# Substitutions in an antibody against ribosomal protein uS15

The target is small ribosomal subunit protein uS15 from Verrucomicrobiota: MTQGIDKQQIIEDFKINPKDTGSSEVQIALVTARIKHLTGHLKLHPKDFHSRKGLIALTNLRRKHLNYLKKKDLEKYNDMLQRLSLRR

The starting antibody Fv, numbered sequentially along each chain, is: VH: EVQLVESGAEVKKPGASVKVSCKASGYTFTDYRLHWVRQAPGQRLEWMGWINDSSGTTKYSQKFQDRVTITRDTSASTAYMELSSLRSEDTAIYYCARPRLFKGLDGDDDEEDTQSYWGQGTLVTVSS VL: QSALTQPASVSGSPGQSITISCTGTSSDVRFDNYVSWFQQHPGKAPKLMLYDVIDRPSGVSSRFSGSKSGNTASLTISGLQAEDEADYYCSSQRINGELVFGGGTKLTVL

Folding the sequences together gives this model.
């Protein structure tokens, strides 16, 4: 699933400091890229139930990270939604 | 009805600057980012950058980053694109555009946006 | 950084089907569900014809359909009509919101 996704570029774009590889911002961005991939895959392969299960898990993981960020820093949360083209 | 209305056409000399406005209506301005895209006559669309209308944070295309400044005025629901050190090859139509947003995970889940909205375009002519 | 690659032109006769390709990186096409297609008539702003590879906005004819395979997304126009003569652009949205456009394809209806 992750082959072809430019993980290093996503980390570079979303890091909060030069050494950041694991902040909420980076994790939300990485999970969003994986969600994008599975969503597109499932539009073309709607009966791939294994991938659908994975998409549900990733969506729940992103919700958890977003909820954490929202409680910790509402301004950063709103910024991330716009950067990732997500509705609140 | 979402609308993006851009300022009128401009004629500029080389070396000058131009500032194009994009007034938004029909939606909550600060909920969306806005893009600026230009098109020289007979040429392809070129992305110039976007602005987060809430925070004012910008991302610029590498090609334009040294000459473009994108700003907004939230009280006027208006975004601006300023391009400095104009050259004849900057002659183009400049568009503002609002992208689609995907369904969110928090609060009210809204219907997925199915439309992209573009301003009418602003012709900037750079001639000596 | 890389642009999406489209053919410079395609042509077809009224009633035929044509396909316009859009080739990019795995990140821009294969793994991205944000691939869109725009139609642009002379002097007009681009109009969204397809989004998310295969979906049509309200009011767009079902003659316009999309697909992708590997690093190539495709727009197919069936039942060509004179008014379909226009420039067509694919676009991809990177995760950070950055847009990447194809070079455009001029469709001529003969």
């Amino acid at each position: 699933m992750t082959q072809g996704i430019d993980k290093q570029q996503i980390i570079e774009d979303f890091k909060i400091n030069p050494k950041d590889t694991g902040s909420s911002e980076v994790q939300i961005a990485l999970v969003t890229a994986r969600i994008k991939h599975l969503t597109g895959h499932l539009k073309l392969h709607p009966k791939d139930f294994h991938s659908r299960k994975g998409l549900i898990a990733l969506t729940n993981l992103r919700r958890k990270h977003l909820n954490y960020l929202k409680k910790k820093d509402l301004e950063k949360y709103n910024d991330m939604l716009q950067r990732l083209s997500l509705r609140r | 009805e979402v609308q993006l209305v851009e300022s009128g056409a401009e004629v500029k000399k080389p070396g000058a600057s131009v500032k194009v406005s994009c007034k938004a209506s029909g939606y909550t301005f600060t909920d969306y980012r806005l893009h600026w895209v230009r098109q020289a006559p007979g040429q392809r669309l070129e992305w110039m950058g976007w602005i987060n209308d809430s925070s004012g944070t910008t991302k610029y295309s590498q090609k334009f980053q040294d000459r473009v400044t994108i700003t907004r005025d939230t009280s006027a629901s208006t975004a601006y694109m300023e391009l400095s050190s104009l050259r004849s090859e900057d002659t183009a139509i400049y568009y503002c555009a609002r992208p689609r947003l995907f369904k969110g995970l928090d609060g009210d889940d809204d219907e997925e946006d199915t439309q992209s909205y573009w301003g009418q375009g602003t012709l900037v002519t750079v001639s000596s | 950084q890389s642009a999406l690659t489209q053919p410079a032109s395609v042509s077809g006769s009224p009633g035929q089907s044509i396909t316009i390709s859009c080739t990019g990186t795995s990140s821009d096409v294969r793994f991205d569900n944000y691939v869109s297609w725009f139609q642009q008539h002379p002097g007009k702003a681009p109009k969204l014809m397809l989004y998310d590879v295969i979906d049509r906005p309200s009011g767009v004819s079902s003659r316009f359909s999309g697909s992708k395979s590997g690093n190539t997304a495709s727009l197919t126009i069936s039942g060509l009509q004179a008014e379909d003569e226009a420039d067509y652009y694919c676009s991809s949205q990177r995760i950070n919101g950055e847009l990447v456009f194809g070079g455009g394809t001029k469709l001529t209806v003969l």

All structures and effects on binding are computed estimates that have not been tested experimentally.

## Light isoleucine 95 to tyrosine and asparagine 96 to glycine

This pair of substitutions is worth a look, because it is predicted to impair binding. In the starting CDR-L3, Ile95 nestles among target Ile10, Phe14, Thr32, Ala33, Lys36 and Leu84, while Asn96 hydrogen-bonds to target Asp13. The mutant cannot be placed reliably, so its contacts are unknown. Tyrosine may be too bulky, or glycine may loosen the loop. Neither is kept.

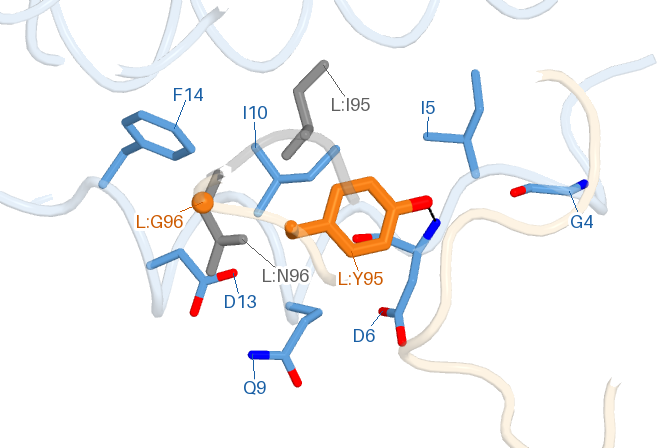
Light isoleucine 95 to tyrosine and asparagine 96 to glycine near target Ile10, Asp13 and Phe14, with old side chains gray, new ones orange and target residues blue. In every panel, a dashed line is a polar contact in that particular model; the description keeps to bonds found in a majority of the models.

## Heavy asparagine 52 to threonine and phenylalanine 102 to tyrosine

When these substitutions enter the starting design, predicted binding is greatly improved. In CDR-H2, Thr52 keeps asparagine's hydrogen bond to target Asp79, loses the one to Gln82 and packs against both. In CDR-H3, Tyr102 preserves the backbone pairing with target Ser85 and adds packing and a hydrogen bond to Lys36. Either could supply the gain, and both enter the running best.

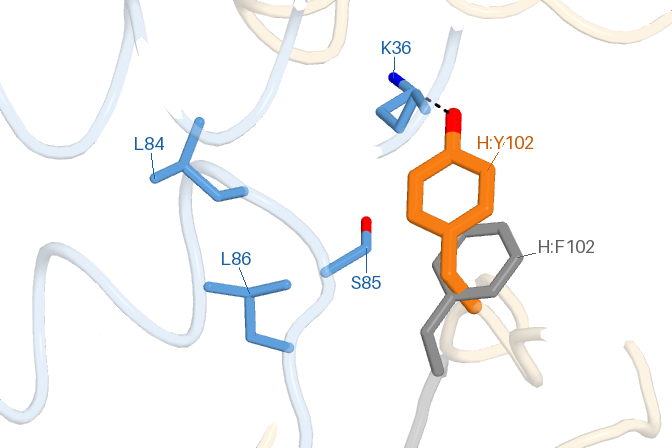
Heavy phenylalanine 102 to tyrosine beside target Lys36 and Ser85.

## Heavy tyrosine 102 to phenylalanine, light asparagine 33 to tyrosine and tyrosine 34 to leucine

Benchmarked against the running best, this mutant ranks higher for predicted binding. The restored heavy Phe102 gives up the hydrogen bond to target Lys36 but packs against Ile35, Lys36, Thr39 and Leu86, so the hydroxyl appears dispensable.

In CDR-L1, Tyr33 lies against target His37 and Gly40, which asparagine did not reach. Leu34 still touches target Lys36, though tyrosine's hydrogen bonds to the target backbone disappear. Broader packing plausibly outweighs the lost bonds. All three substitutions are carried forward.

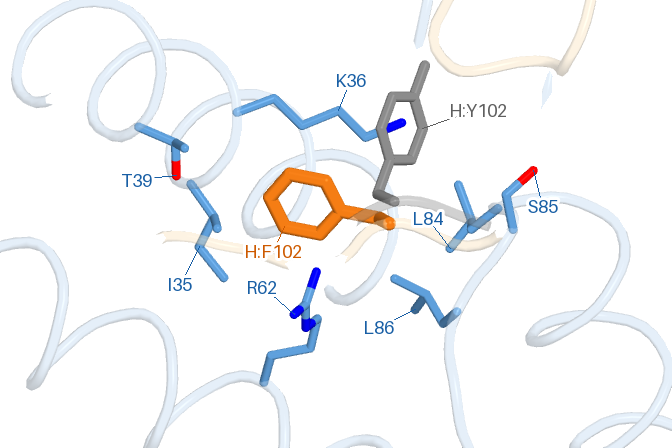
Heavy tyrosine 102 to phenylalanine among target Ile35, Lys36, Thr39 and Leu86.

## Heavy arginine 33 to isoleucine and serine 54 to tyrosine, light aspartate 55 to glutamate

This mutant is about equal to the running best in predicted binding. In CDR-H1, Ile33 loses arginine's hydrogen bonds to target Gln82, Arg83 and Ser85. Heavy Tyr54 may compensate by reaching target Glu75 and Asn78, while Glu55 in CDR-L2 conserves the salt bridge to target Lys43. The running best stands.

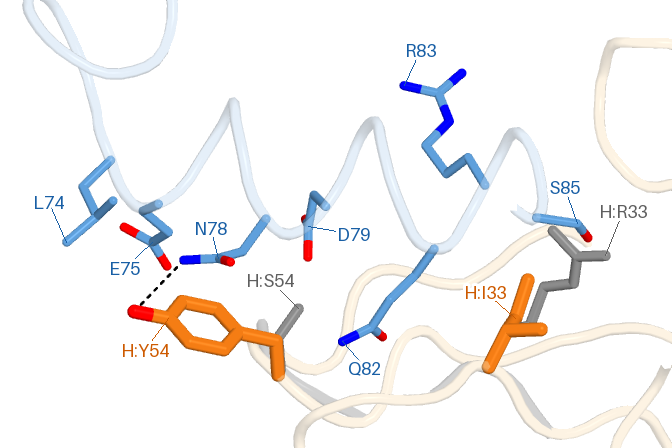
Heavy serine 54 to tyrosine and arginine 33 to isoleucine near target Glu75, Asn78 and Gln82.

## Heavy threonine 52 to arginine and serine 55 to glycine, light leucine 34 to valine

This combination merits a look, because it sharply impairs modeled binding. Heavy Arg52 forms a salt bridge with target Asp79 but brings its positive charge close to Arg83, where repulsion may offset the attraction. Heavy Gly55 loses serine's hydrogen bond to target Asp79, and the shorter light Val34 no longer rests on target Lys36. All are discarded.

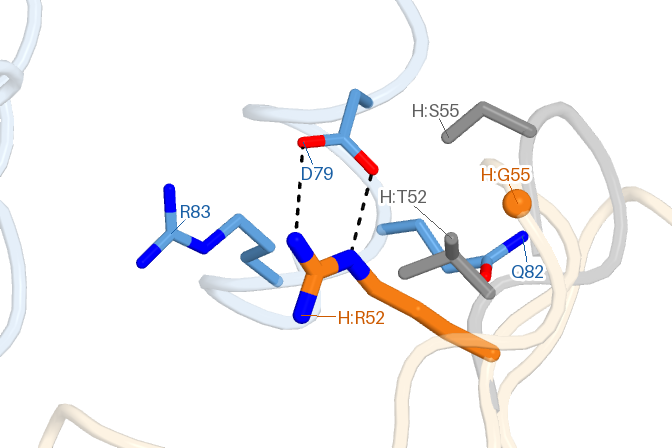
Heavy threonine 52 to arginine and serine 55 to glycine near target Asp79, Gln82 and Arg83.

## Heavy aspartate 31 to serine, light phenylalanine 31 to leucine and leucine 34 to aspartate

When these substitutions are introduced, predicted binding is essentially unchanged. Heavy Ser31 forfeits a salt bridge to target Arg88, light Asp34 loses the packing on target Lys36, and light position 31 makes no lasting contact either way. New contacts from light Asp32 and Tyr33 to target His37 and His41, respectively, may balance the losses. Nothing is adopted.

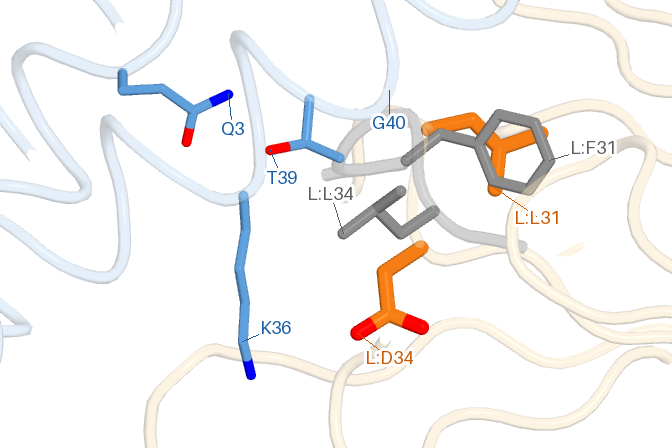
Light phenylalanine 31 to leucine and leucine 34 to aspartate near target Gln3 and Lys36.

## Light phenylalanine 31 to tryptophan, aspartate 55 to asparagine and glycine 97 to glutamate

Compared with the running best, this mutant ranks lower for predicted binding. Trp31 finds no stable partner, and neutral Asn55 reduces the salt bridge with target Lys43 to a hydrogen bond. Glu97 in CDR-L3 gains a salt bridge to target Arg83 and packs on Phe14, apparently too little to compensate. The mutant is set aside.

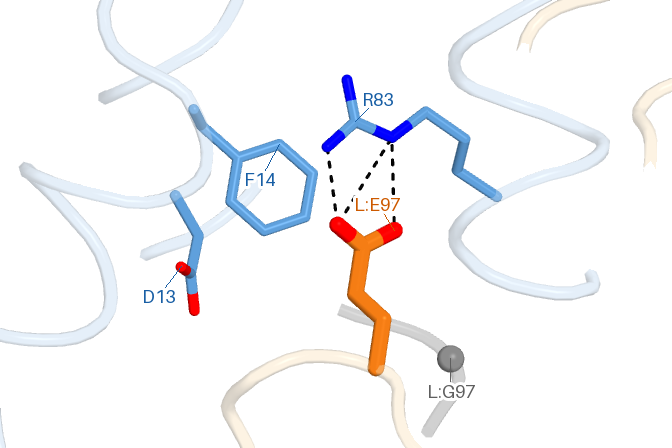
Light glycine 97 to glutamate near target Phe14 and Arg83.

## Heavy leucine 101 to glutamine, light serine 26 to aspartate and glycine 97 to leucine

This mutant is predicted to be a much weaker binder than the running best. In CDR-H3, Gln101 retains leucine's packing on target Ser85 and Arg87 and adds a hydrogen bond to the Leu86 backbone. Light Asp26 and Leu97 contribute little contact, like their predecessors. Burying a polar amide may be costly, but the contacts do not explain so large a drop. None is retained.

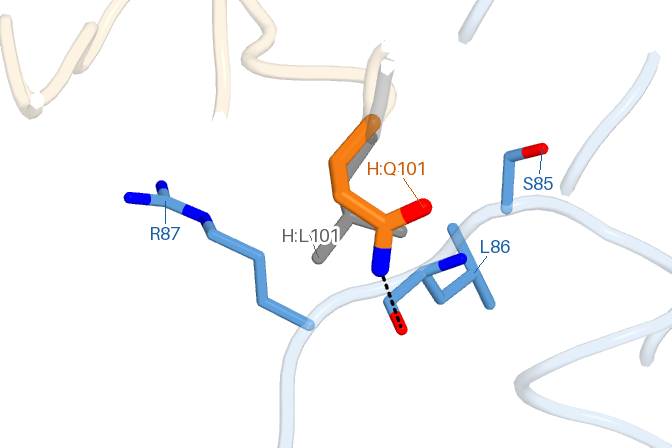
Heavy leucine 101 to glutamine beside target Ser85, Leu86 and Arg87.

## Heavy aspartate 53 to histidine, light aspartate 55 to tryptophan

This pair deserves attention, because it weakens predicted binding. Heavy His53 keeps the main-chain hydrogen bond to target Gln82, although heavy Ser54 loses its own. Light Trp55 packs on target Lys43 but cannot pair with its charge. That may be the cost, even though light Asp52 picks up a salt bridge to the same lysine. Both are dropped.

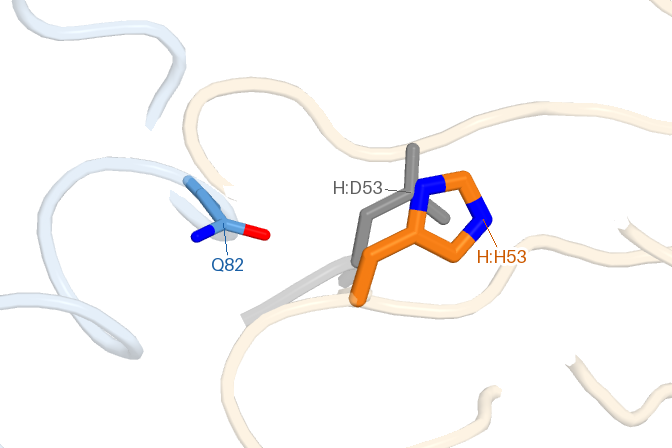
Heavy aspartate 53 to histidine beside target Gln82.

## Heavy tyrosine 32 to serine, light tyrosine 33 to arginine and asparagine 96 to arginine

When these substitutions enter the running best, modeled binding is greatly weakened. Heavy position 32 only grazes target Gln82 in either form. Light Arg33 touches target His37 but leaves Gly40, and light Arg96 loses the hydrogen bond to target Asp13 and the packing on Phe14. Extra positive charge may also suit this basic target poorly. The running best is unchanged.

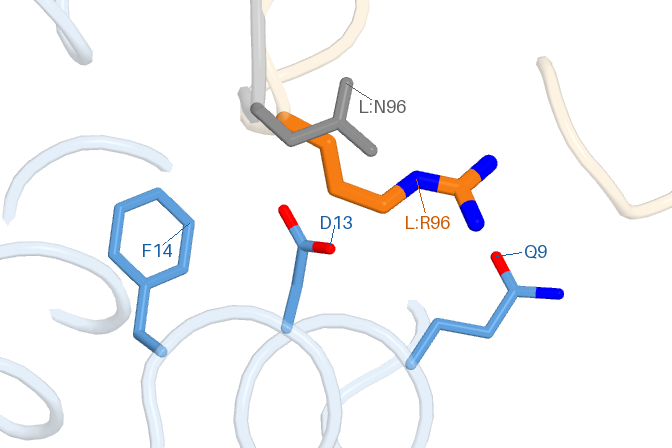
Light asparagine 96 to arginine near target Gln9, Asp13 and Phe14.

## Heavy arginine 33 to tyrosine and leucine 105 to phenylalanine

Benchmarked against the running best, this mutant ranks lower for computed binding. Tyr33 still hydrogen-bonds to target Ser85 but not to the backbone of Gln82 and Arg83. In CDR-H3, Leu105 sits against target Thr39, Leu42, Lys43 and Leu55, whereas Phe105 leaves Thr39 and reaches Pro46 and Arg52. The ring may fit less well despite its wider reach. Neither substitution is kept.

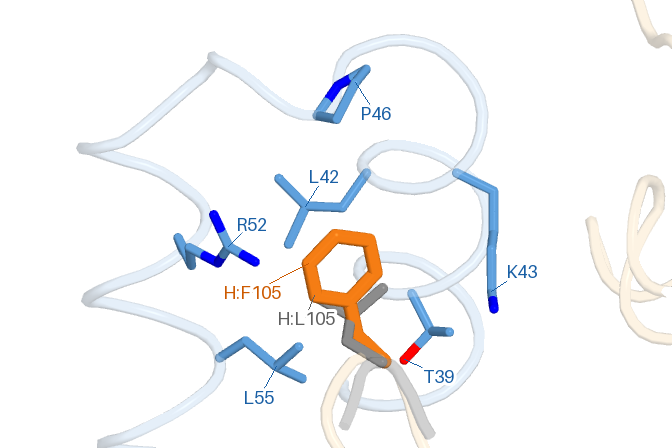
Heavy leucine 105 to phenylalanine among target Thr39, Leu42, Lys43 and Leu55.

## Heavy serine 55 to tyrosine and aspartate 113 to glutamine, light glutamine 93 to tyrosine

This mutant is predicted to bind about as well as the running best. Heavy Tyr55 trades a hydrogen bond to target Asp79 for packing along Glu75, Lys76 and Asp79. Heavy Gln113 loses the salt bridge to target Arg87, and light Tyr93 the hydrogen bond to target Ser85. Those links may be minor, or the packing may replace them. Nothing is carried forward.

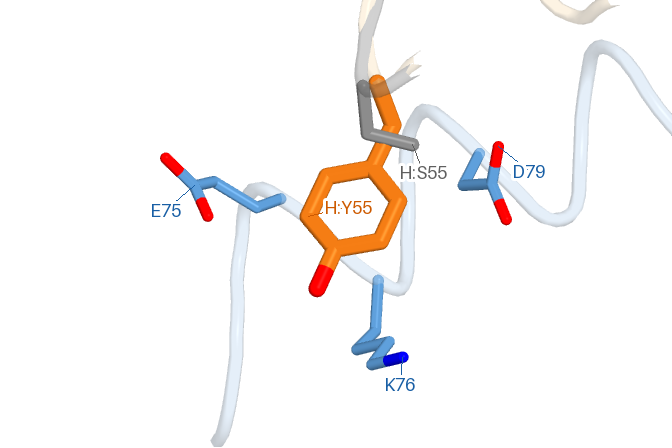
Heavy serine 55 to tyrosine against target Glu75, Lys76 and Asp79.

## Heavy leucine 101 to glycine, light tyrosine 33 to asparagine and aspartate 55 to serine

This combination is worth examining, because it impairs predicted binding. Heavy Gly101 gives up most of the contact with target Ser85 and Arg87, light Asn33 only brushes target His37, and light Ser55 offers target Lys43 a hydrogen bond instead of a salt bridge. The antibody shifts on the target, perhaps because several supports shrink at once. The mutant is discarded.

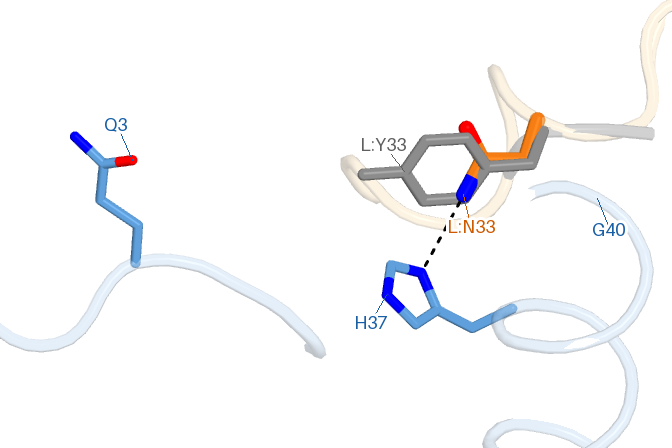
Light tyrosine 33 to asparagine near target His37 and Gly40.

## Heavy threonine 52 to glutamate, light tyrosine 33 to leucine

When this pair is introduced, predicted binding falls steeply. Heavy Glu52 puts a negative charge beside target Asp79, where threonine made a hydrogen bond, and heavy Thr57 also loses its bond to that aspartate. Light Leu33 fails to hold target His37 and Gly40. Repulsion and lost ring packing are both plausible causes, and neither substitution is adopted.

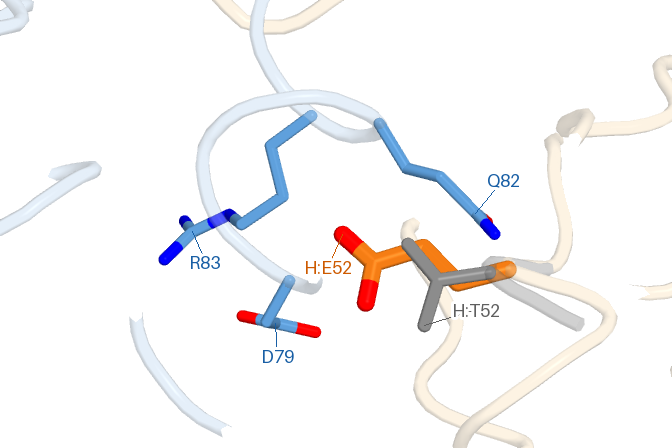
Heavy threonine 52 to glutamate near target Asp79, Gln82 and Arg83.

## Heavy aspartate 53 to glutamate and glycine 104 to asparagine

Against the running best, this mutant ranks about equally for predicted binding. Glu53 preserves the main-chain bond to target Gln82. Asn104 makes no lasting contact, and neighboring Leu105 leaves target Thr39, Leu42 and Lys43 while gaining Ile56, suggesting that CDR-H3 has some freedom here. The running best stands.

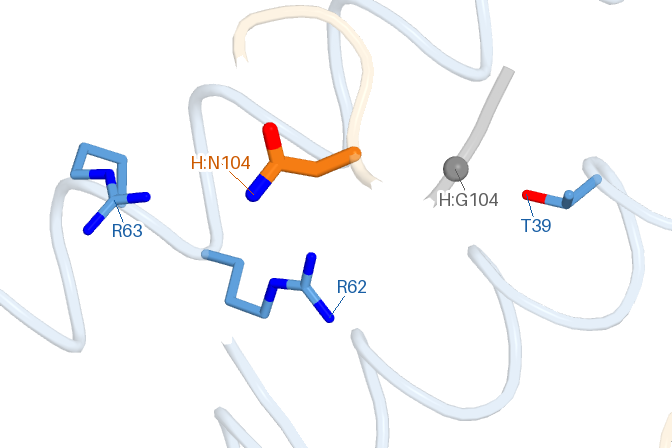
Heavy glycine 104 to asparagine near target Thr39, Arg62 and Arg63.

## Heavy aspartate 53 to threonine, light aspartate 32 to threonine and glycine 97 to alanine

This mutant is predicted to be a stronger binder than the running best. Heavy Thr53 adds a side-chain hydrogen bond to target Gln82 alongside its main-chain bond, while heavy Ser54 lets go of that residue. Light Thr32 and Ala97 make little or no contact, but light Tyr33 gains target His41 and light Asp52 pairs with target Lys43. The benefit may be partly indirect and cannot be assigned to one substitution. All three are kept.

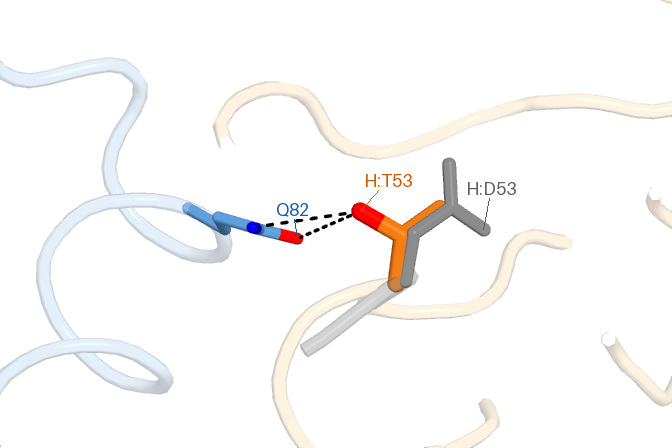
Heavy aspartate 53 to threonine beside target Gln82.

## Heavy tyrosine 32 to arginine and threonine 52 to isoleucine

This pair is worth a look, because it hardly moves predicted binding. Arg32, like tyrosine, only skims target Gln82. Ile52 loses the hydrogen bond to target Asp79 but packs on Asp79, Gln82 and Arg83. A compact, uncharged side chain may therefore matter more here than a hydroxyl. Neither substitution is adopted.

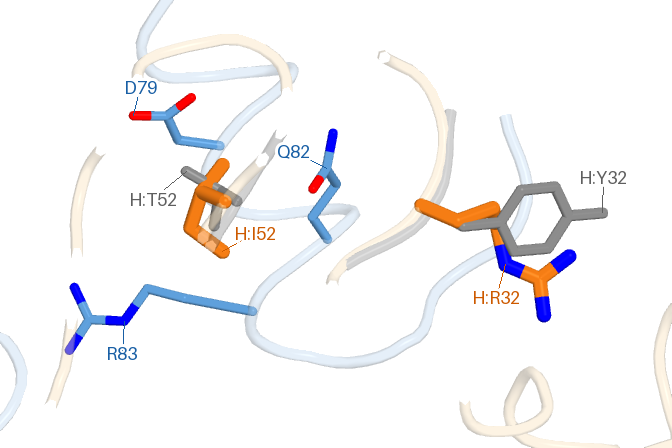
Heavy threonine 52 to isoleucine and tyrosine 32 to arginine near target Asp79, Gln82 and Arg83.

## Heavy arginine 33 to lysine and leucine 101 to asparagine, light phenylalanine 31 to leucine

When these substitutions enter the running best, predicted binding is much weakened. Heavy Lys33 keeps most of arginine's contacts but misses the backbone of target Arg83. Heavy Asn101 still lies against target Ser85 and Arg87, while heavy Phe102 and Leu105 both lose target Thr39. Light Leu31 retains target Gly4 and adds a main-chain bond to His37. A polar residue at heavy 101 may unsettle CDR-H3, though this mutant does not isolate it. All are dropped.

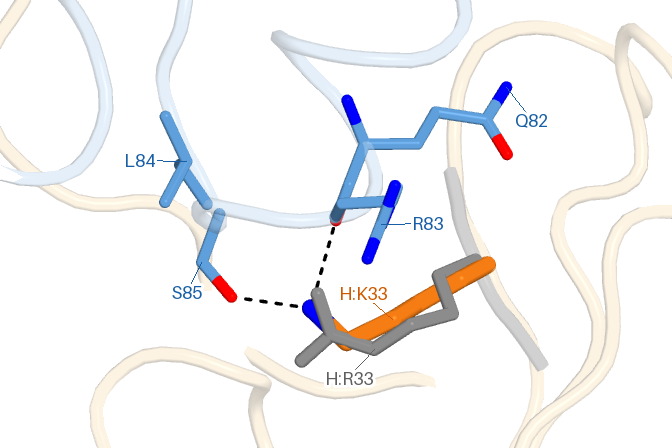
Heavy arginine 33 to lysine beside target Gln82, Arg83 and Ser85.

## The resulting design and the target's preferences

The best design overall carries heavy Thr52 and Thr53 with light Thr32, Tyr33, Leu34 and Ala97. It has a confidently modeled interface and is predicted to bind far better than the starting antibody.

Its sequence is: VH: EVQLVESGAEVKKPGASVKVSCKASGYTFTDYRLHWVRQAPGQRLEWMGWITTSSGTTKYSQKFQDRVTITRDTSASTAYMELSSLRSEDTAIYYCARPRLFKGLDGDDDEEDTQSYWGQGTLVTVSS VL: QSALTQPASVSGSPGQSITISCTGTSSDVRFTYLVSWFQQHPGKAPKLMLYDVIDRPSGVSSRFSGSKSGNTASLTISGLQAEDEADYYCSSQRINAELVFGGGTKLTVL

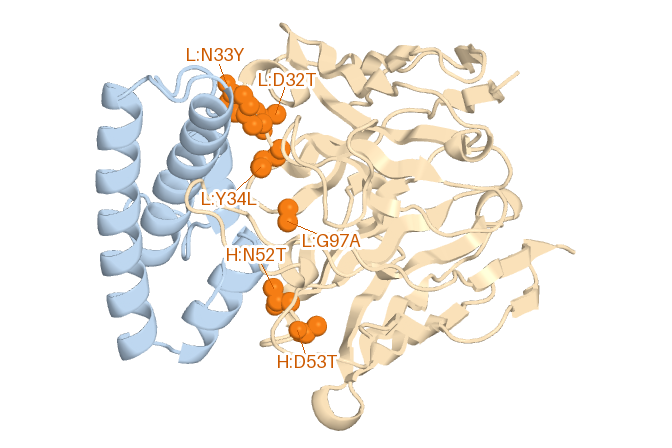
The whole final complex, with the target pale blue, the antibody pale orange and side chains that differ from the start as orange spheres.

Because every mutant combines substitutions, preferences at single positions are inferences. Around target Asp79, Gln82 and Arg83, the predictions favor compact, uncharged residues, particularly threonine at heavy 52 and 53. Heavy Arg33 hydrogen-bonds to this stretch, although a mutant with isoleucine there holds level. Along target Ser85 and Arg87, they favor leucine at heavy 101, followed by an aromatic residue at 102 that pairs its backbone with Ser85 and reaches Lys36.

On the target's helices, the predictions favor tyrosine at light 33 against His37, Gly40 and His41, and an acidic residue at light 55 facing Lys43. They also favor keeping light Ile95 and Asn96 near target Ile10, Asp13 and Phe14, and heavy Leu105 against target Leu42 and Leu55.

The substitutions to avoid, on these predictions, are long charged side chains at heavy 52, polar residues or glycine at heavy 101, and those that remove the ring at light 33 or the charge at light 55.